User: What surface does this antibody Fv cover on its target, a sequence from the Trichinella retrovirus-related Pol polyprotein from transposon TNT 1-94?

Target: MDFKLQVDKLESASNWSRWKRQIQLVLRHHAVLEVATGKKVAPMAPPAGSNAENLKKHEEALKAFEKEDTLAQLILVSSMNDANVELTATSKSSAEIWQKLTAMSY

Starting Fv: VH: QVQLVQSGAEVKKPGASVKVSCKAFGYRLLTYYLHWVRQAPGQGLEWVGWIFPAIGLTNYAQKFQGRVTMTRDTSISTAYMELSRLRSDDTAVYYCARQGFLPLESNIWGQGTMVTVSS VL: DIQMTQSPSSVSASVGDRVTIACRASESIYKNLNWYQQRPGKAPQLLIYAADNLKSGVPSRFSGSGSGTDFTLTINSLQPEDFATYYCQQADYFTATFGGGTKLEIK

Predicted complex (target, then binder):
Amino acid sequence: MDFKLQVDKLESASNWSRWKRQIQLVLRHHAVLEVATGKKVAPMAPPAGSNAENLKKHEEALKAFEKEDTLAQLILVSSMNDANVELTATSKSSAEIWQKLTAMSY
Amino acid sequence: QVQLVQSGAEVKKPGASVKVSCKAFGYRLLTYYLHWVRQAPGQGLEWVGWIFPAIGLTNYAQKFQGRVTMTRDTSISTAYMELSRLRSDDTAVYYCARQGFLPLESNIWGQGTMVTVSS
Amino acid sequence: DIQMTQSPSSVSASVGDRVTIACRASESIYKNLNWYQQRPGKAPQLLIYAADNLKSGVPSRFSGSGSGTDFTLTINSLQPEDFATYYCQQADYFTATFGGGTKLEIK
């Protein structure tokens, strides 16, 4: 299935609603929409003194989350114009990017 | 009028490092993947990795993990690829290439940089 | 990493011939497959993107097909300028792996 949709870059409030709808479809297709919107967050660190099995499971879950967040960031940033990229440049996660764009576009 | 211009040829000894630069003209080095691809003499194309300059994210082919570092300076529209612990089979032409999120308009290649590793 | 297997490694053909080049991915890549042409001493040039879309300015005698793991590049009615090396490339958000190349030579 080909999900490389032709998504016009986010310019301003004038194309926000169309862009948002299209990008959410792309994010959902890649199963990263909940990471991008902040509904899915990084796994909590295990308690101090956790055994090696639980530490390894946490490491694997954290790596999986980090990969999902990286994909969400790439999808978001590659679909924005230069000005919007610069406005969100200090963001450290896809959820932070999403929050900034949402706050700016109302 | 979009161009990628690379630094000049390098001759290195085994064990050394090399840093190749790639300067973008006609666009801002931000929202397009910048790939590094090499080609040994008489051989095929080999993907080394990419950098996404806007956020500084990188991904390297497994073969180069631990030996390659890709960086950028967006203020001068320049990307860099550094390869360490060079050996003779690293002798190749190294290309930078812009590959866009949308494939239509964005496939631009630098002229290549010959890196020769010899004792 | 995804592995791309390209065949044949070389082919001899005459002007006017029809040539088909195959590319196989180690796992499904949907239509995330590009085709490049490289002339000696030159950087590669994109011919086809997303498996079957011709890049603007590429002659219609080139066509691509396939999805999933199996892809083909077809050149109908070869012209003298088509004698070059052809590469497939898997490209997605994370990787951009090339096939081994097919050298197309004049017979």
């Amino acid at each position: 299935m080909d999900f490389k949709l032709q998504v016009d870059k986010l310019e301003s409030a004038s194309n926000w609603s169309r862009w948002k709808r299209q990008i959410q479809l792309v994010l959902r297709h890649h199963a990263v929409l909940e990471v991008a919107t902040g509904k899915k967050v990084a796994p909590m660190a295990p308690p101090a003194g956790s055994n090696a099995e639980n530490l390894k499971k946490h490491e694997e879950a954290l790596k999986a989350f980090e990969k999902e967040d990286t994909l969400a960031q790439l999808i978001l940033v590659s679909s924005m114009n230069d000005a919007n990229v610069e406005l969100t440049a200090t963001s450290k996660s896809s959820a932070e990017i999403w929050q900034k764009l949402t706050a700016m576009s109302y | 009028q979009v161009q990628l211009v690379q630094s000049g040829a390098e001759v290195k000894k085994p064990g050394a490092s090399v840093k190749v630069s790639c300067k973008a003209f006609g666009y801002r080095l931000l929202t397009y993947y910048l790939h590094w691809v090499r080609q040994a003499p008489g051989q095929g194309l080999e993907w080394v990795g990419w950098i996404f300059p806007a956020i500084g994210l990188t991904n390297y082919a497994q073969k180069f993990q631990g030996r390659v570092t890709m960086t950028r300076d967006t203020s001068i529209s320049t990307a860099y690829m550094e390869l360490s612990r060079l050996r003779s089979d690293d002798t190749a032409v190294y290309y930078c290439a812009r590959q866009g999120f949308l494939p239509l308009e964005s496939n631009i290649w630098g002229q290549g940089t010959m890196v020769t590793v010899s004792s | 990493d995804i592995q791309m297997t390209q065949s044949p490694s070389s082919v001899s053909a005459s002007v006017g011939d029809r040539v088909t080049i195959a590319c196989r991915a180690s796992e499904s890549i949907y239509k995330n497959l590009n085709w490049y042409q490289q002339r000696p001493g030159k950087a590669p040039q994109l011919l086809i993107y997303a498996a079957d879309n011709l890049k603007s300015g590429v002659p219609s005698r080139f066509s691509g097909s396939g999805s999933g793991t199996d892809f083909t590049l077809t050149i109908n009615s070869l012209q003298p300028e088509d004698f070059a090396t052809y590469y497939c490339q898997q490209a997605d958000y994370f990787t951009a792996t090339f096939g081994g190349g097919t050298k197309l030579e004049i017979k």

Reply: It covers a mostly helical face. Target L71, L74, I75 and V77 form a hydrophobic patch beside S78, with acidic D82 and E86 toward one end and K67 toward the other. Every structure and binding effect described here is computed rather than measured. HC and LC mark the binder's heavy and light chains, each numbered sequentially rather than by an antibody scheme. Each round is compared with the current lead, initially the starting Fv.

User: HC F101, in CDR-H3, rests against target S78. Does the HC F101->Q variant still hold onto the target as well as before?

Reply: No, it is predicted to hold on far less well, and its position on the target becomes uncertain. A polar amide may be a poor match for the edge of the hydrophobic patch.

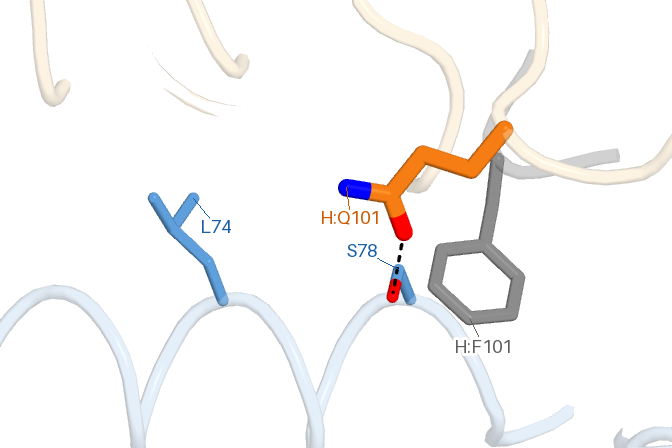
HC F101->Q is shown near target L74 and S78, with the old side chain gray, the new one orange and target residues blue. The close-ups each come from a single predicted structure, whose polar contacts are dashed; the text follows the consensus of the predictions, so the two can differ.

User: HC A54, in CDR-H2, grazes target V77 and V85. Tell me whether the HC A54->L variant gains or loses affinity.

Reply: It loses a great deal of predicted affinity. No reliable bound arrangement emerges, but the space beside those valines may be too shallow for leucine.

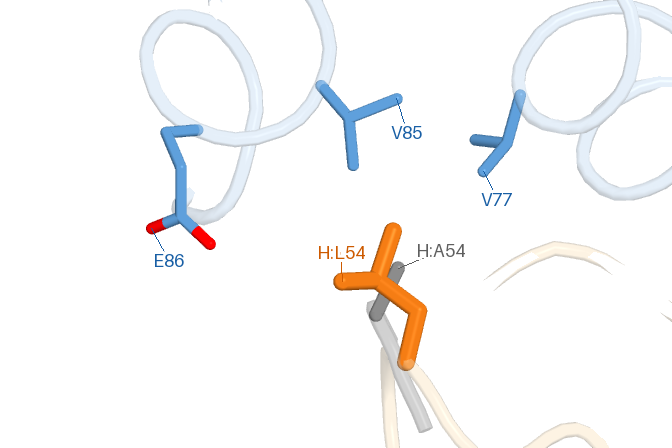
HC A54->L is shown with target V77, V85 and E86.

User: LC F94, in CDR-L3, lies against target K67 and L71. What does LC F94->R do to binding?

Reply: It sharply weakens modelled binding, leaving the new contacts unclear. Arginine probably gives up the ring's nonpolar packing while bringing a positive charge close to the target's lysine.

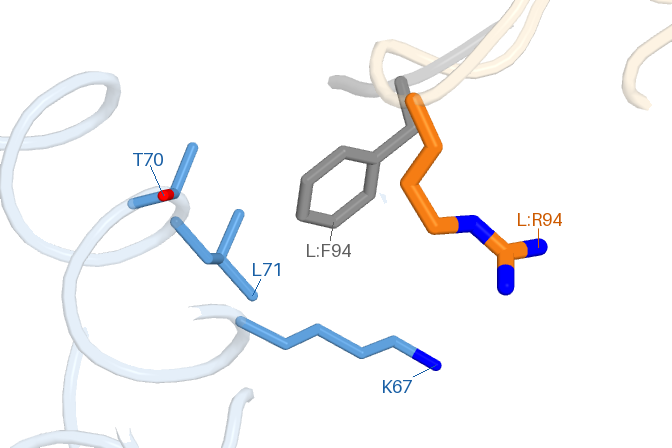
LC F94->R is shown with target K67, T70 and L71.

User: HC R28, in CDR-H1, touches target D82 and forms a salt bridge with E86, while HC W50, in CDR-H2, meets target L74. What happens to binding with HC R28->Y + HC W50->D?

Reply: Binding probably deteriorates, and the prediction gives no dependable placement. One substitution removes a charge pair and the other puts an acid near a hydrophobic residue, so either could be responsible.

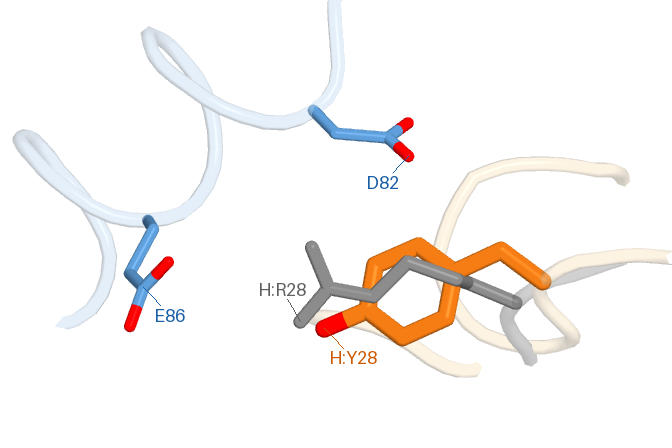
HC R28->Y is shown with target D82 and E86.

User: HC L34, in CDR-H1, makes no consistent target contact, and HC L57, in CDR-H2, touches target L74. What happens to affinity when HC L34->I + HC L57->Y is introduced?

Reply: Predicted affinity rises, and this variant becomes the current lead. HC Y57 lies against target T70 and Q73, hydrogen bonding to the latter, while HC I34 still has no steady partner. Elsewhere, HC L102 picks up target V7 and HC Y33 loosens from target L74. Reaching the polar side of the helix may explain the gain, though neither substitution is tested alone.

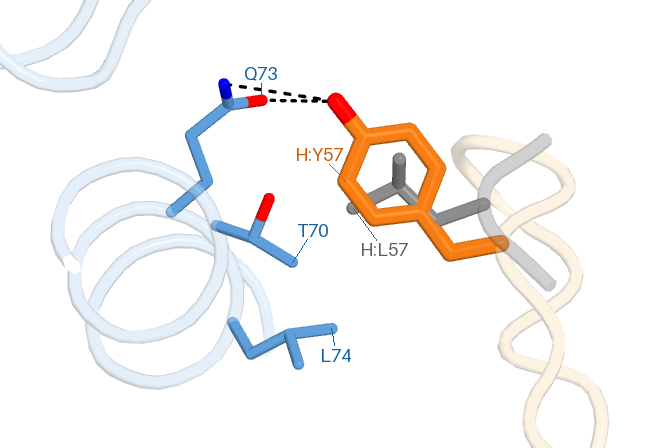
HC L57->Y is shown with target T70, Q73 and L74.

User: HC F52, in CDR-H2, spans target L74, V77 and S78. Does the HC F52->V variant hold on as well as the current lead?

Reply: No, its computed hold is much weaker, with no trustworthy bound structure. Valine is probably too short to cover the stretch of helix that the ring does.

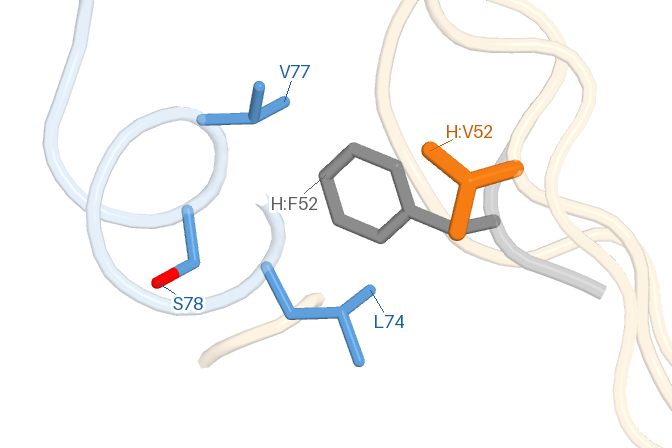
HC F52->V is shown with target L74, V77 and S78.

User: HC T31, in CDR-H1, hydrogen bonds to target K9 and touches target V85. Does HC T31->W gain or lose affinity?

Reply: It loses affinity heavily in the prediction, and where it would sit is unresolved. Tryptophan removes the hydroxyl and probably crowds a site suited to a small residue.

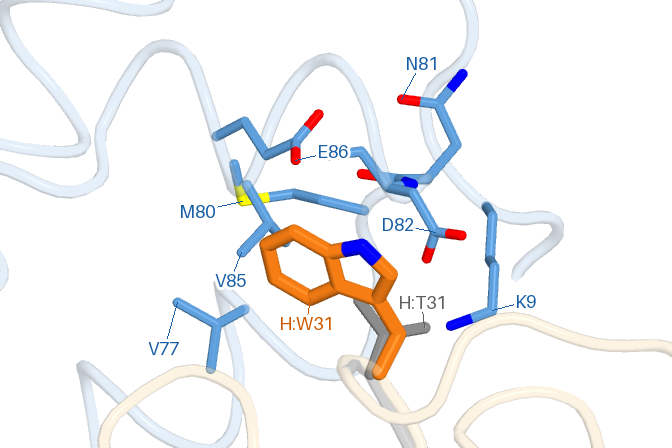
HC T31->W is laid onto the earlier design's pose, with target K9, V77, D82 and V85 among the residues drawn.

User: Back at the arginine that meets target D82 and E86, what does HC R28->Y alone do to binding?

Reply: It greatly weakens predicted binding. The new contacts are uncertain, but neutral tyrosine cannot replace the salt bridge to target E86. The earlier pair containing this substitution is compared with a different lead, so its milder loss does not show that HC W50->D helps.

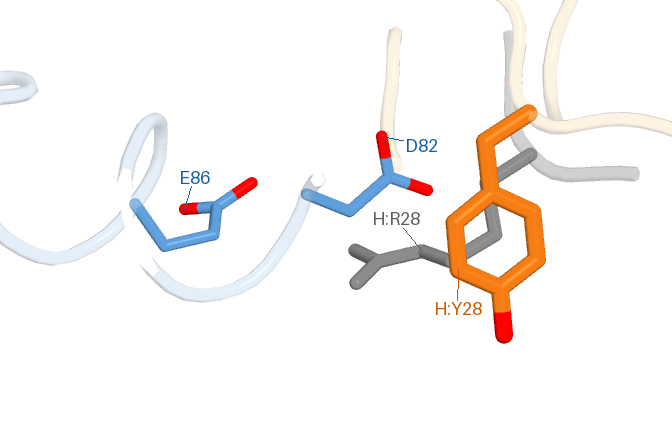
HC R28->Y is shown beside target D82 and E86.

User: HC Y57 contacts target T70 and Q73, and LC A50, in CDR-L2, brushes target K4. What happens when the binder carries HC Y57->N + LC A50->E?

Reply: Binding is expected to deteriorate severely, and no clear complex emerges. Asparagine may lack the reach of tyrosine, or glutamate may fit poorly despite the nearby target lysine. Their effects cannot be separated.

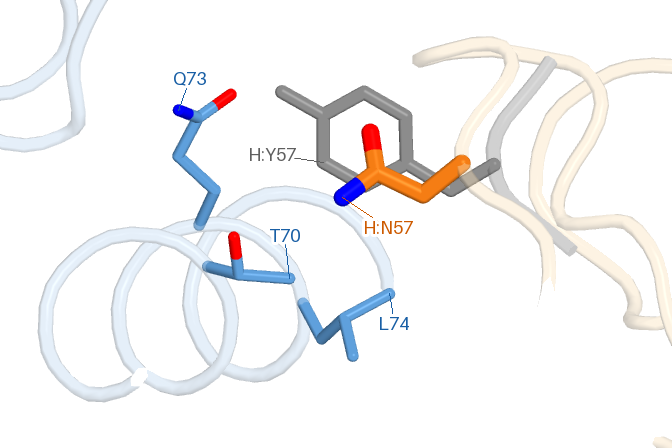
HC Y57->N is shown with target T70, Q73 and L74.

User: HC F52 covers target L74, V77 and S78, while framework residue LC Y49 only skims target Q6. What happens to affinity with HC F52->I + LC Y49->W?

Reply: Computed affinity falls steeply, and the binder cannot be placed reliably. Like valine, isoleucine may be unable to replace the broad, flat ring at HC 52, although the larger LC residue could also contribute.

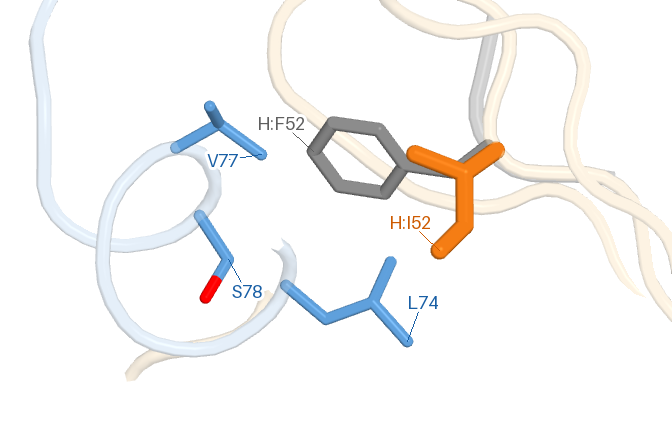
HC F52->I is laid onto the earlier design's pose, beside target L74, V77 and S78.

User: With HC R28->G, the side chain facing target D82 and E86 goes altogether. Does that variant hold on as well as before?

Reply: No, it is predicted to hold on much less well, with no settled orientation. Since both bulky tyrosine and tiny glycine fare badly, the missing positive charge is the likeliest shared cause.

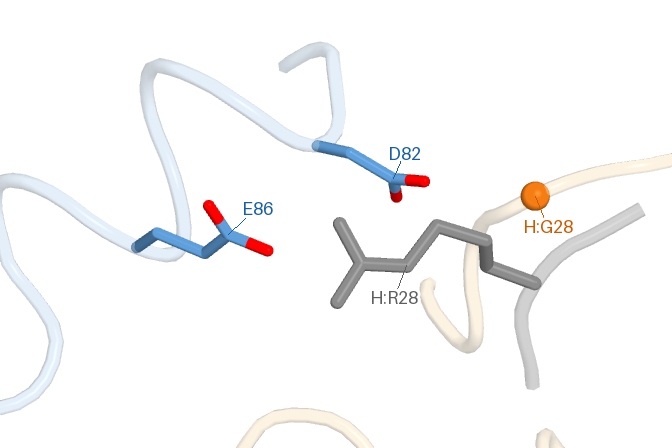
HC R28->G is shown with target D82 and E86.

User: HC R28 pairs with target E86, and HC T31 meets target K9 and V85. Tell me whether HC R28->N + HC T31->N gains or loses affinity.

Reply: It loses much of its modelled affinity, and its contacts remain undetermined. Losing the arginine could be enough to explain that, so this says little about asparagine at HC 31.

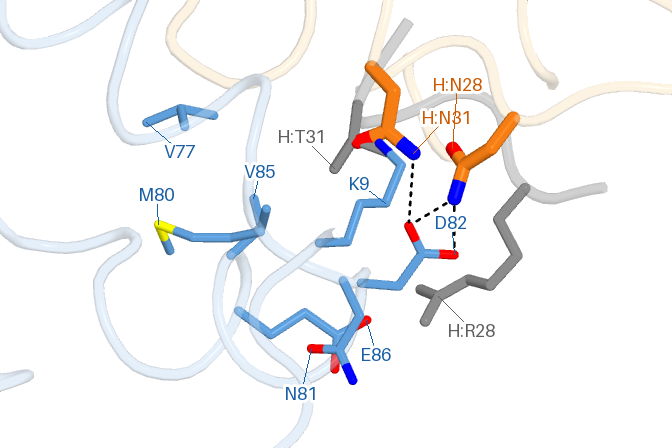
HC R28->N + HC T31->N is shown with target residues including K9, D82, V85 and E86.

User: HC Y32, in CDR-H1, leans on target K9. What does HC Y32->F do to binding?

Reply: It weakens predicted binding. Phenylalanine only just reaches target K9. The two side chains differ by a hydroxyl, which suggests that tyrosine's polar tip helps maintain this contact.

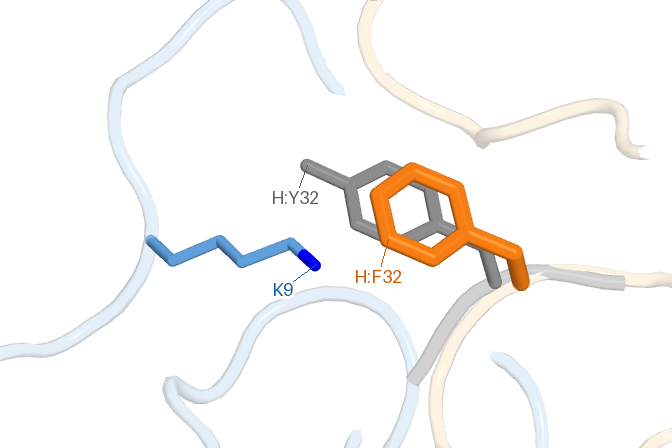
HC Y32->F is shown with target K9.

User: In the current lead, HC A54 lightly touches target V85. What happens to binding with HC A54->I?

Reply: Binding probably deteriorates a great deal, and the modelled placement is unreliable. Isoleucine and leucine branch differently yet fare alike, which points to limited room here.

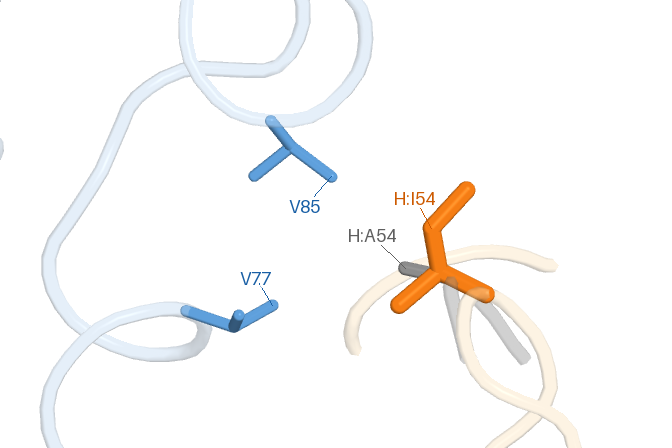
HC A54->I is shown with target V77 and V85.

User: HC Y33, in CDR-H1, grazes target L74, while LC Y93, in CDR-L3, sits against target H30, L71, L74 and I75. What happens to affinity with HC Y33->Q + LC Y93->F?

Reply: Predicted affinity holds about steady, and the pair is not carried forward. LC F93 keeps target L71, L74 and I75 but loses H30. HC Q33 has no stable contact, and HC L102 leaves target V7. The retained ring may supply most of the useful packing, though opposing effects could also cancel.

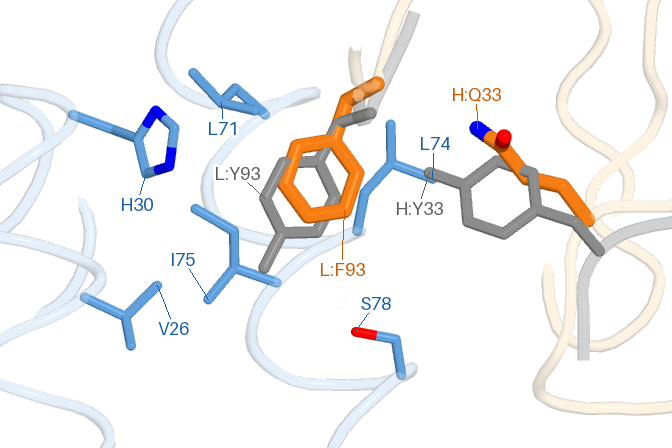
HC Y33->Q + LC Y93->F is shown with target residues including H30, L71, L74 and I75.

User: HC F101 touches target S78 in the starting Fv but has no consistent contact in the current lead. Does the HC F101->V variant hold on as well?

Reply: Yes, and far better by prediction, making it the current lead. HC V101 nestles against target L74 and S78. HC T31 trades target V85 for V77, and HC Y33 regains target L74. LC Y93 gains a hydrogen bond to target H30 while losing its packing with L74 and I75. A compact nonpolar residue probably seats more easily than phenylalanine, without the cost of burying glutamine's amide.

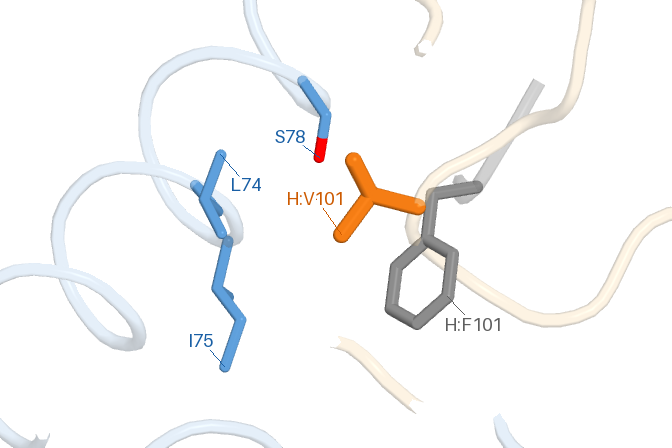
HC F101->V is shown with target L74, I75 and S78.

User: HC Y57 rests on target T70 and Q73, with a hydrogen bond to Q73. Does HC Y57->K gain or lose affinity?

Reply: It gains predicted affinity and becomes the current lead. HC K57 keeps the contact with target T70, and HC I55 now meets target Q73. A long side chain with a polar end may suit this edge, but with the hydrogen bond gone, the contacts do not clearly explain why lysine beats tyrosine.

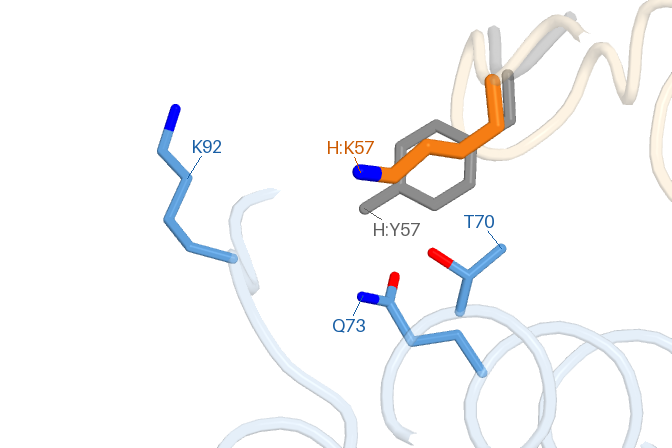
HC Y57->K is shown with target T70, Q73 and K92.

User: LC A96, in CDR-L3, has no lasting contact with the target. What does LC A96->S do to binding?

Reply: Nothing notable; computed binding holds steady, and the current lead stays. Serine does not engage the target either, so its hydroxyl probably has little to offer.

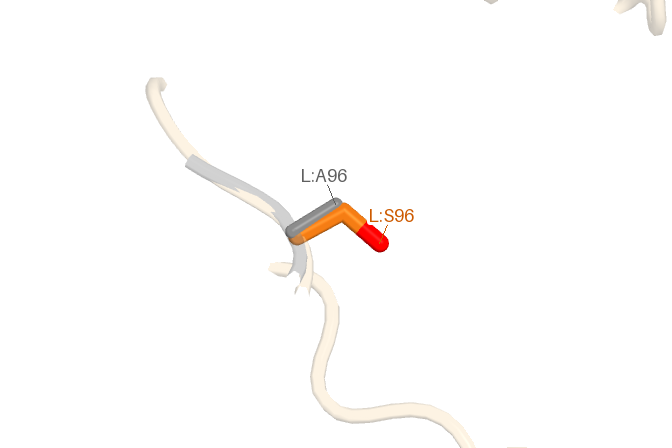
LC A96->S is shown with no target residue close enough to draw.

User: Which design ranks best overall?

Reply: The one carrying HC L34->I + HC L57->K + HC F101->V relative to the start. Its predicted binding is far better than the starting Fv's, and its interface is modelled with confidence.

Its sequence is: VH: QVQLVQSGAEVKKPGASVKVSCKAFGYRLLTYYIHWVRQAPGQGLEWVGWIFPAIGKTNYAQKFQGRVTMTRDTSISTAYMELSRLRSDDTAVYYCARQGVLPLESNIWGQGTMVTVSS VL: DIQMTQSPSSVSASVGDRVTIACRASESIYKNLNWYQQRPGKAPQLLIYAADNLKSGVPSRFSGSGSGTDFTLTINSLQPEDFATYYCQQADYFTATFGGGTKLEIK

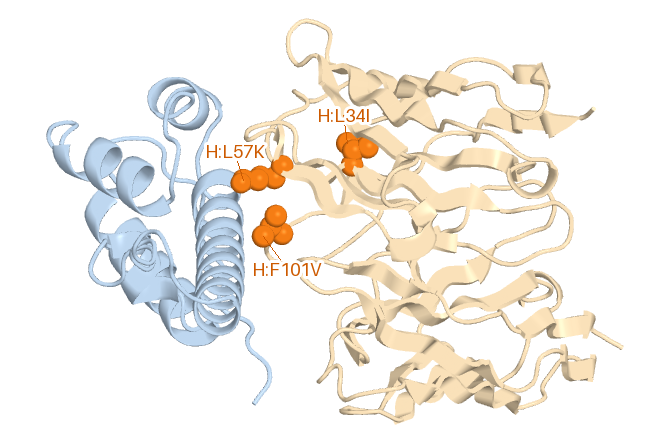
The whole final complex is shown with the target pale blue, the binder pale orange and the side chains that differ from the start as orange spheres.

User: What does this target want from a binder?

Reply: The predictions favor closely fitted nonpolar side chains at the center: the broad ring of HC F52 over target L74, V77 and S78, and a compact valine at HC 101 beside target S78. Aromatic LC Y93 and LC F94 continue the coverage around target L71, with phenylalanine at LC 93 tolerated in the one pair tested.

Around the rim, they favor positive HC R28 against target D82 and E86, tyrosine at HC 32, small residues at HC 31 and HC 54, and a long, polar-tipped residue at HC 57 near target T70, with lysine the best of those tried.

They argue against removing the charge at HC 28, adding bulk at HC 31 or HC 54, shrinking HC F52, or placing glutamine at HC 101 or arginine at LC 94.